The target is a DUF61 family protein from a Candidatus Bathyarchaeota archaeon.

Target sequence: MNEEETRALLDFCLSLRNSLDNLISRLAPIKSIAELQAKIPSELKDLLTFEEDSRFFYVKPHQILGSETFARLLDLIKSFSGEYISAGKASHFRVPRGA

Starting nanobody, numbered sequentially along the chain: EVQLVESGGGTVQPGGSLRLSCEVSGTFDSIILAGWDRQAPGKQRELVATIDSGGDANYADSVKGRFAISRDKDKNTVYLEMNNLKPEDTAVYYCDVVYRPRGGLGFGYSWGQGTQVTVSS

Predicted starting complex, target first:
């Protein structure tokens, strides 16, 4: 297997793993803000404010995040089937609320 | 993988201006966040500014109103315009990015070698 074929196979496997993680998160959704906070490392929580409505849990930095910290938080949010929303002062991370 | 090359550093007098550039190259799907950090001799690395994929910029309090971060998505280049420079702005400035690797898995984080900015009276 040449270098290109090896890279392509690895990319496919990692994509499949990501898809499985997303499915697992949808089968075990976050149901409370306390549950979400318990899954976030304390050093990250110190930088964040948490809010919720009927559809989402919102995770908002209360200070500027460096790129490394941003990447760690984004990775965690994606593991909960969440996303980052760029909206100026209203920019935030959000996680779908379980029923 | 991603490589970053900073340029535009130099020596200026207090009150002067410089524009830093950071060219991002390599294999990636998209840049999620780009930023500038700085480190003065004997001090800890300090966050300066970030800009996300939607153009939302954030600044450290020490540079707010004096520095402006921007990006050119067509050239994959990140800029830091520095105005009204002060001696305390003297540092090595590092460009950094959070990117989505080709293939869409996880997120990568990379930074450059840095460019020296010296503000001397």
């Amino acid at each position: 297997m040449n270098e290109e074929e090896t890279r392509a196979l690895l990319d496919f496997c990692l994509s499949l793993r990501n898809s499985l993680d997303n499915l697992i998160s949808r089968l075990a959704p976050i149901k409370s803000i306390a549950e979400l906070q318990a899954k976030i490392p304390s050093e990250l929580k110190d930088l964040l404010t948490f809010e919720e409505d009927s559809r989402f849990f919102y995770v908002k930095p209360h200070q500027i995040l460096g790129s490394e910290t941003f990447a760690r938080l984004l990775d965690l949010i994606k593991s909960f089937s969440g996303e980052y929303i760029s909206a100026g002062k209203a920019s935030h991370f959000r996680v779908p609320r379980g029923a | 993988e991603v490589q970053l090359v900073e340029s535009g550093g130099g020596t200026v007098q207090p009150g002067g201006s410089l524009r830093l550039s950071c060219e991002v190259s390599g294999t990636f799907d998209s840049i999620i966040l780009a930023g500038w950090d700085r480190q003065a001799p004997g001090k800890q690395r300090e966050l300066v500014a970030t800009i996300d994929s939607g153009g939302d910029a954030n600044y450290a309090d020490s540079v707010k109103g004096r520095f402006a971060i921007s990006r050119d998505k067509d050239k994959n280049t990140v800029y830091l315009e520095m105005n009204n420079l002060k001696p305390e702005d003297t540092a090595v400035y590092y460009c950094d990015v959070v990117y989505r690797p080709r293939g869409g898995l996880g997120f990568g984080y990379s930074w450059g070698q840095g460019t020296q900015v010296t503000v001397s009276s």

All structures here are computed, and every statement about binding comes from a prediction of the interface rather than a measurement.

The first variant is L33F, and relative to the starting design, predicted binding improves. In the binder's CDR1, L33 packs against S67 and F70 on a target helix, and phenylalanine keeps the same partners. The gain probably comes from a better fit, with a broad, flat ring covering more surface beside the target's own aromatic side chain. L33F becomes the baseline.

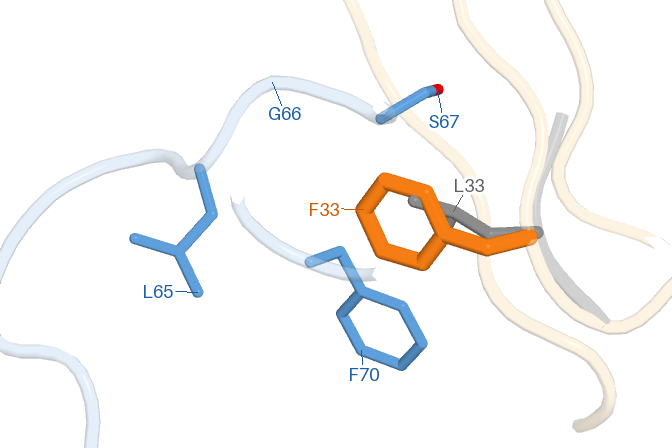
L33F beside target L65, G66, S67 and F70, with the old side chain in gray, the new one in orange and target residues in blue. In every panel, a dashed line is a polar contact in that particular model; only those that persist from model to model count as bonds in the text.

Against this baseline, G54L is predicted to make a poorer binder. G54 in CDR2 only grazes target S86, whereas leucine packs against it. A small polar serine offers little to a hydrophobic side chain, and the loop may also miss the backbone freedom of glycine. The mutation is dropped.

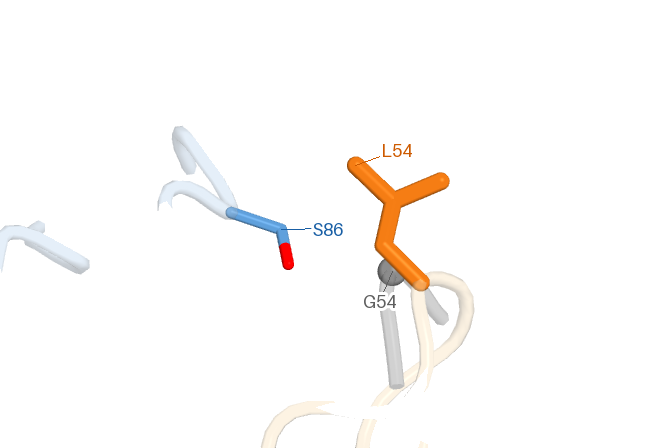
G54L next to target S86.

If F107M is tested, it should come out about level with the baseline. F107 in CDR3 rests on target L74 and K78. Methionine keeps L74, trades K78 for D75 and makes a backbone hydrogen bond to D75. The ring therefore seems dispensable, but the exchange brings no clear advantage, so F107 stays for now.

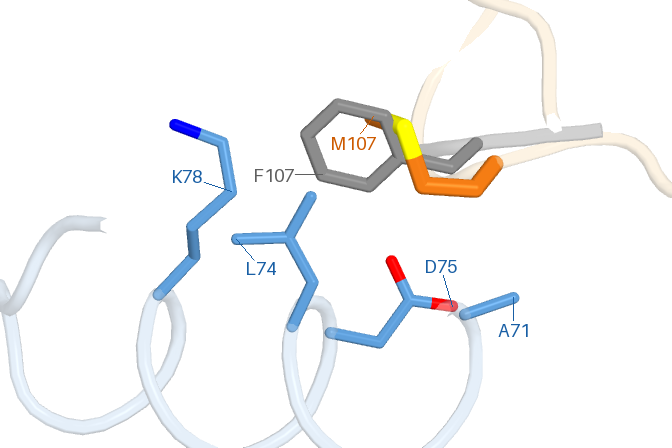
F107M with target A71, L74, D75 and K78.

With G55I, predicted binding deteriorates. Neither glycine nor isoleucine makes a lasting contact with the target from this CDR2 position, so the contacts do not explain the loss. A branched side chain may strain a turn that suits glycine, and G55 is retained.

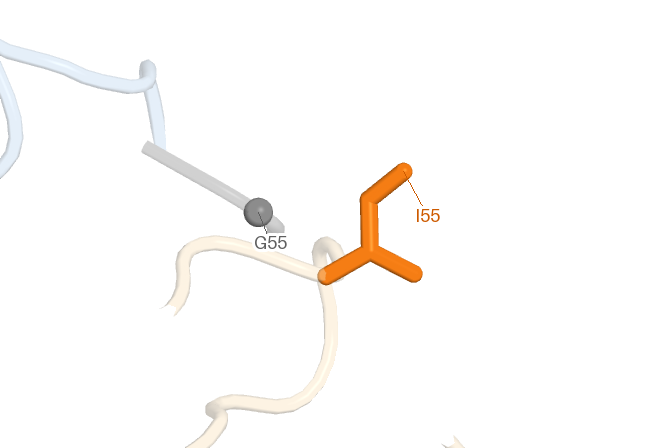
G55I, with no target residue near enough to be drawn.

D52L is predicted to leave the nanobody a far poorer binder. D52 in CDR2 hydrogen-bonds to target Y84 and S86 and also packs against Y84. With leucine, the model no longer places the binder with confidence. Leucine is similar in size but cannot accept hydrogen bonds from those hydroxyl-bearing residues, which suggests that the polar pairing anchors the loop. D52 stays.

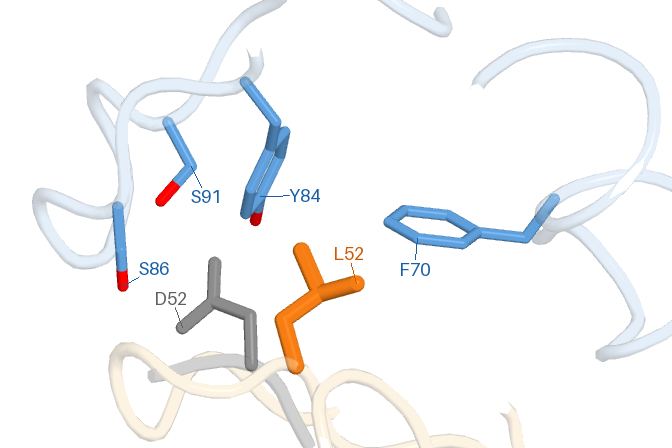
D52L among target F70, Y84, S86 and S91.

F107V should come out ahead of the baseline. Where phenylalanine lay on target L74 and K78, valine sits against A71, L74 and D75, a little earlier along the helix. Elsewhere, binder V98 picks up target F70, while binder T50 loses touch with target I64. A compact hydrophobic group may let CDR3 settle more snugly than the bulkier phenylalanine or longer methionine does. The baseline is now L33F+F107V.

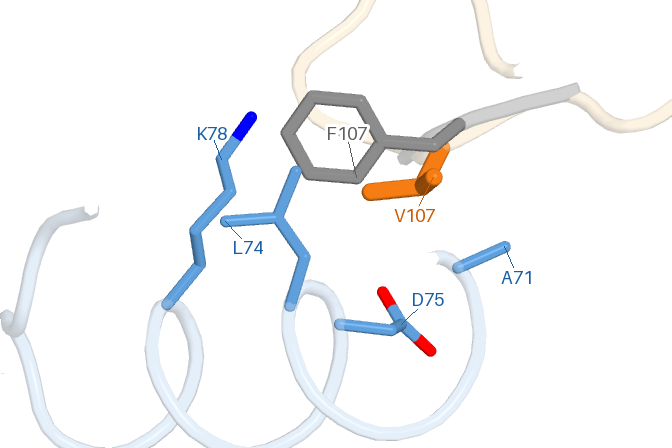
F107V against target A71, L74, D75 and K78.

For N58F, binding is predicted to weaken. N58 in CDR2 packs on target I64, and so does phenylalanine. A ring next to isoleucine looks attractive on paper, but it finds no new partner, and the contacts give no clear reason for the decline. Asparagine is kept.

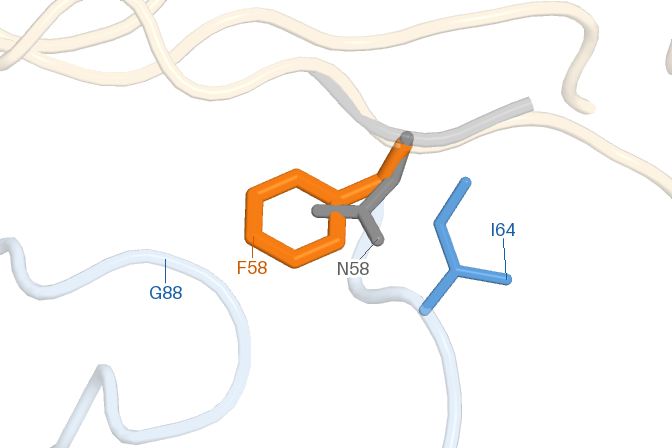
N58F near target I64 and G88.

G106K is expected to leave binding essentially unchanged. G106 in CDR3 just brushes target K78, while lysine packs against D75, though without a salt bridge. Binder V107 swaps its packing on D75 for a backbone hydrogen bond, and binder G35 loses its backbone hydrogen bond to target S67. These gains and losses may cancel, and the lysine is not carried forward.

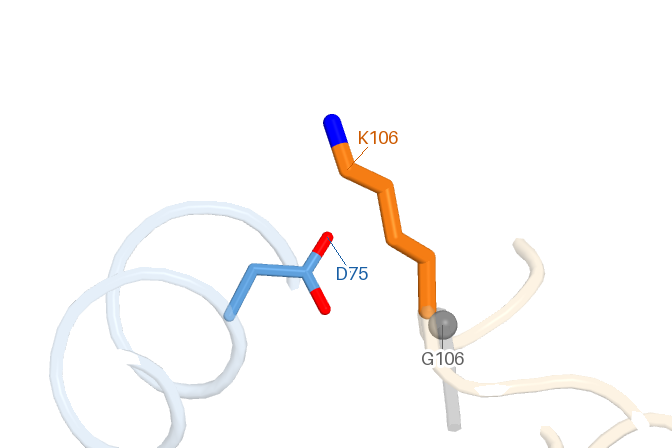
G106K beside target D75.

If tested, R100P should also finish about even with the baseline. R100 in CDR3 holds a positive charge close to target K78. Proline removes that pairing and makes no persistent contact of its own, while binder G54 gains a backbone hydrogen bond to target S86. The repulsion may be mild to begin with, since long, flexible side chains can move apart into solvent. R100 remains.

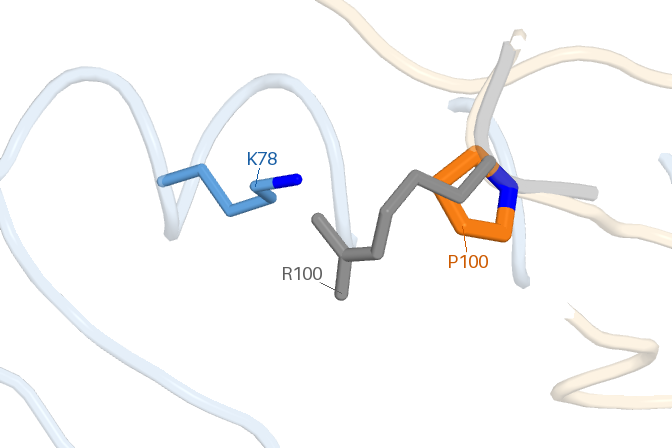
R100P near target K78.

With D56E, predicted binding holds steady. In the baseline, D56 of CDR2 hydrogen-bonds to target S86 and to the backbone of A87 and G88, and it packs on G88. The longer glutamate keeps only the packing, while binder G54 again forms its backbone bond to S86. The aspartate's hydrogen bonds appear to be worth little or to be easily replaced. The baseline does not change.

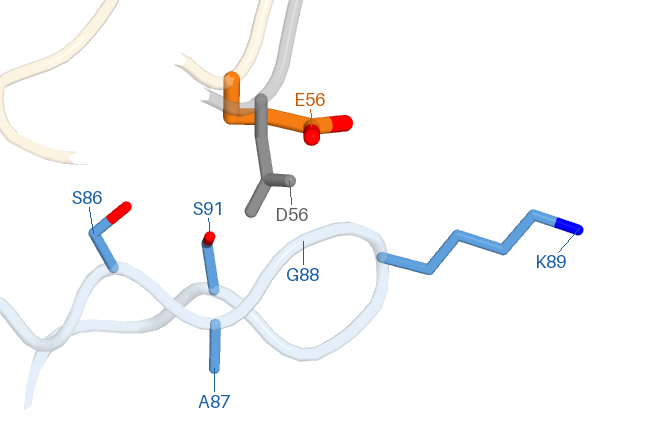
D56E along target S86, A87, G88, K89 and S91.

Against the baseline, V107R is predicted to bind much more poorly. Valine fits against target A71, L74 and D75, but arginine yields no reliable complex. Although D75 might seem to invite a positive charge, K78 is also close, and A71 and L74 are nonpolar. As phenylalanine, methionine and valine are all accommodated, the likely trouble is a long, charged group at a hydrophobic spot. V107 is kept.

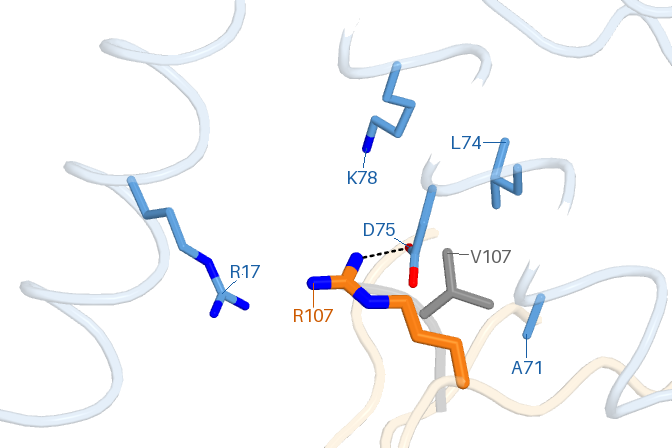
V107R with target R17, A71, L74, D75 and K78.

F33S should fall far behind the baseline. The phenylalanine packs on target S67 and F70, and with serine in its place the binder's position becomes uncertain. A small polar side chain presumably leaves bare the surface that either leucine or phenylalanine could cover. F33 stays.

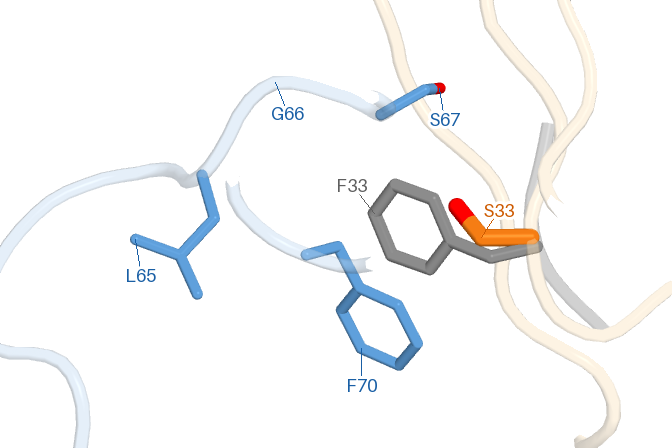
F33S laid onto the earlier design's pose, with target L65, G66, S67 and F70.

For G106S, predicted binding stays about the same. Glycine skims target K78, and serine only skims D75 and K78, with the backbone bond from binder G54 to target S86 appearing once more. Taken with the lysine variant, this suggests a tolerant position at the edge of the interface. Glycine is left in place.

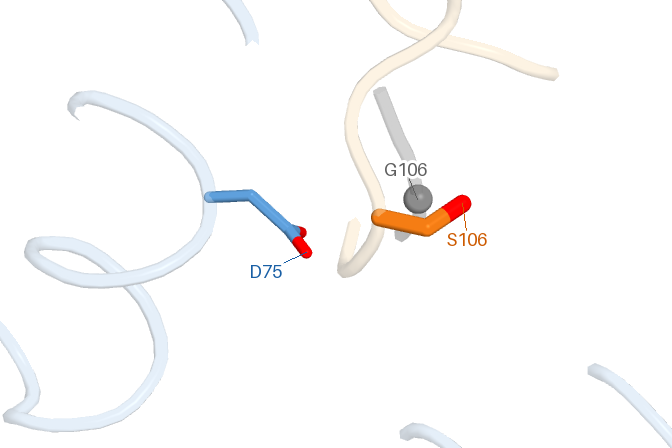
G106S beside target D75.

Y109E is predicted to make a much weaker binder. Y109 in CDR3 lies against target S67 and E68, and the glutamate variant has no dependable placement on the target. It removes a broad packing surface and would put a negative charge beside E68. Either could be responsible, and this variant cannot separate them. Y109 is retained.

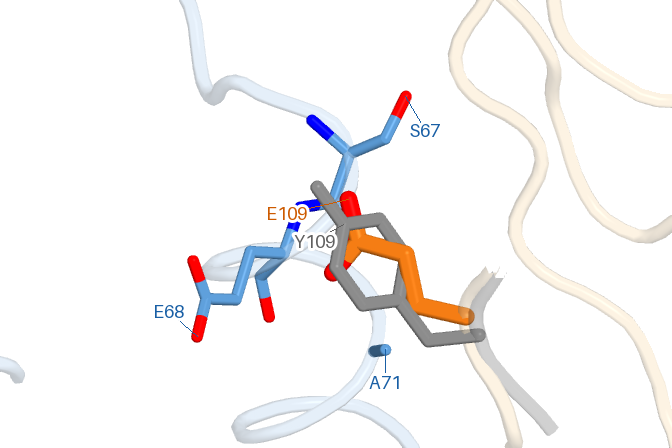
Y109E laid onto the earlier design's pose, with target S67, E68 and A71.

If F33I is tested, it should trail the baseline by a wide margin. Isoleucine still reaches target F70 but gives up the packing that phenylalanine had on S67. Binder I32 gains contact with F70, while the backbone hydrogen bond from binder G35 to S67 disappears. Hydrophobicity alone is apparently not enough. Leucine and phenylalanine both reach S67, whereas isoleucine, which branches closer to the backbone, seems the wrong shape to do so. F33 remains.

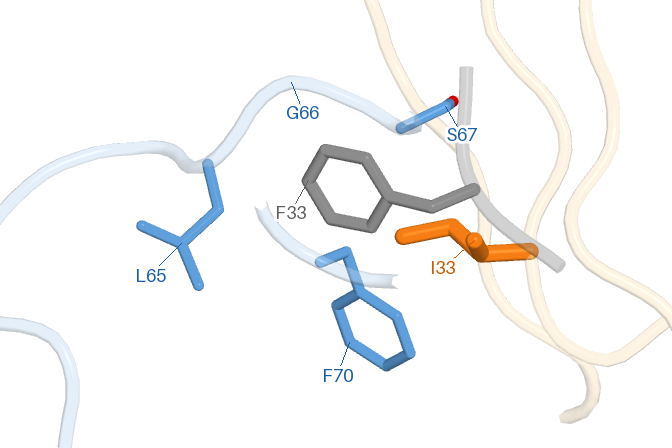
F33I beside target L65, G66, S67 and F70.

With D56Y, predicted binding improves on the baseline. Tyrosine gives up the aspartate's hydrogen bonds to target S86, A87 and G88, keeps the packing on G88 and extends it to K89. A ring can lie flat over a glycine and along the aliphatic part of a lysine. Since glutamate shed the same bonds without a gain, the added packing is the likely benefit. D56Y is carried forward.

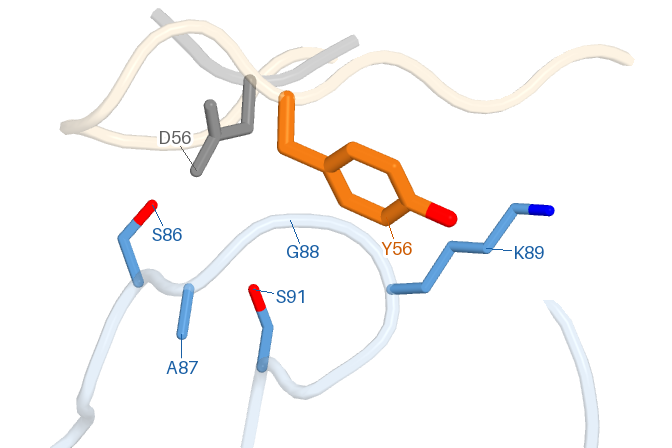
D56Y along target S86, A87, G88, K89 and S91.

The best design is L33F+D56Y+F107V, which has a confidently modelled interface and is predicted to bind far better than the starting nanobody.

Final sequence: EVQLVESGGGTVQPGGSLRLSCEVSGTFDSIIFAGWDRQAPGKQRELVATIDSGGYANYADSVKGRFAISRDKDKNTVYLEMNNLKPEDTAVYYCDVVYRPRGGLGVGYSWGQGTQVTVSS

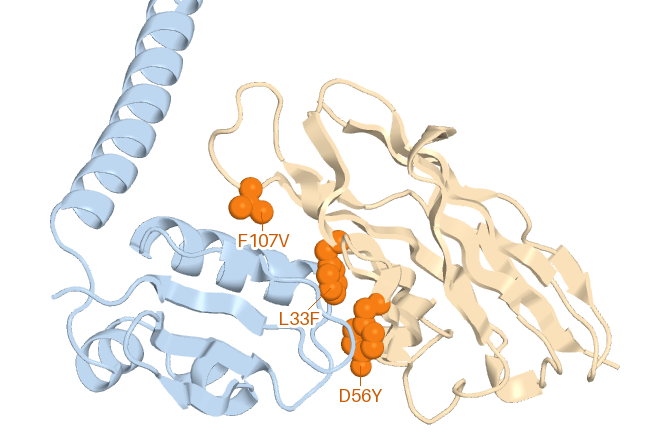
The whole final complex, with the target in pale blue, the binder in pale orange and the side chains that differ from the start as orange spheres.

On the target helix, the predictions favor well-shaped, largely nonpolar side chains: phenylalanine at binder position 33 against S67 and F70, a compact valine at 107 against A71, L74 and D75, and tyrosine at 109 over S67 and E68. Binder D96 hydrogen-bonds to target S67, and binder L47 and V98 add packing, though none of these three was varied. At the target's neighboring strand and loop, the predictions favor aspartate at binder position 52 to pair with Y84 and S86, and an aromatic ring at 56 to cover G88 and K89.

Binder positions 100 and 106 look tolerant, with little to gain from the substitutions tried. The predictions argue most strongly against serine or isoleucine at 33, leucine at 52, arginine at 107 and glutamate at 109. They also disfavor bulky hydrophobic replacements for the binder's G54, G55 and N58.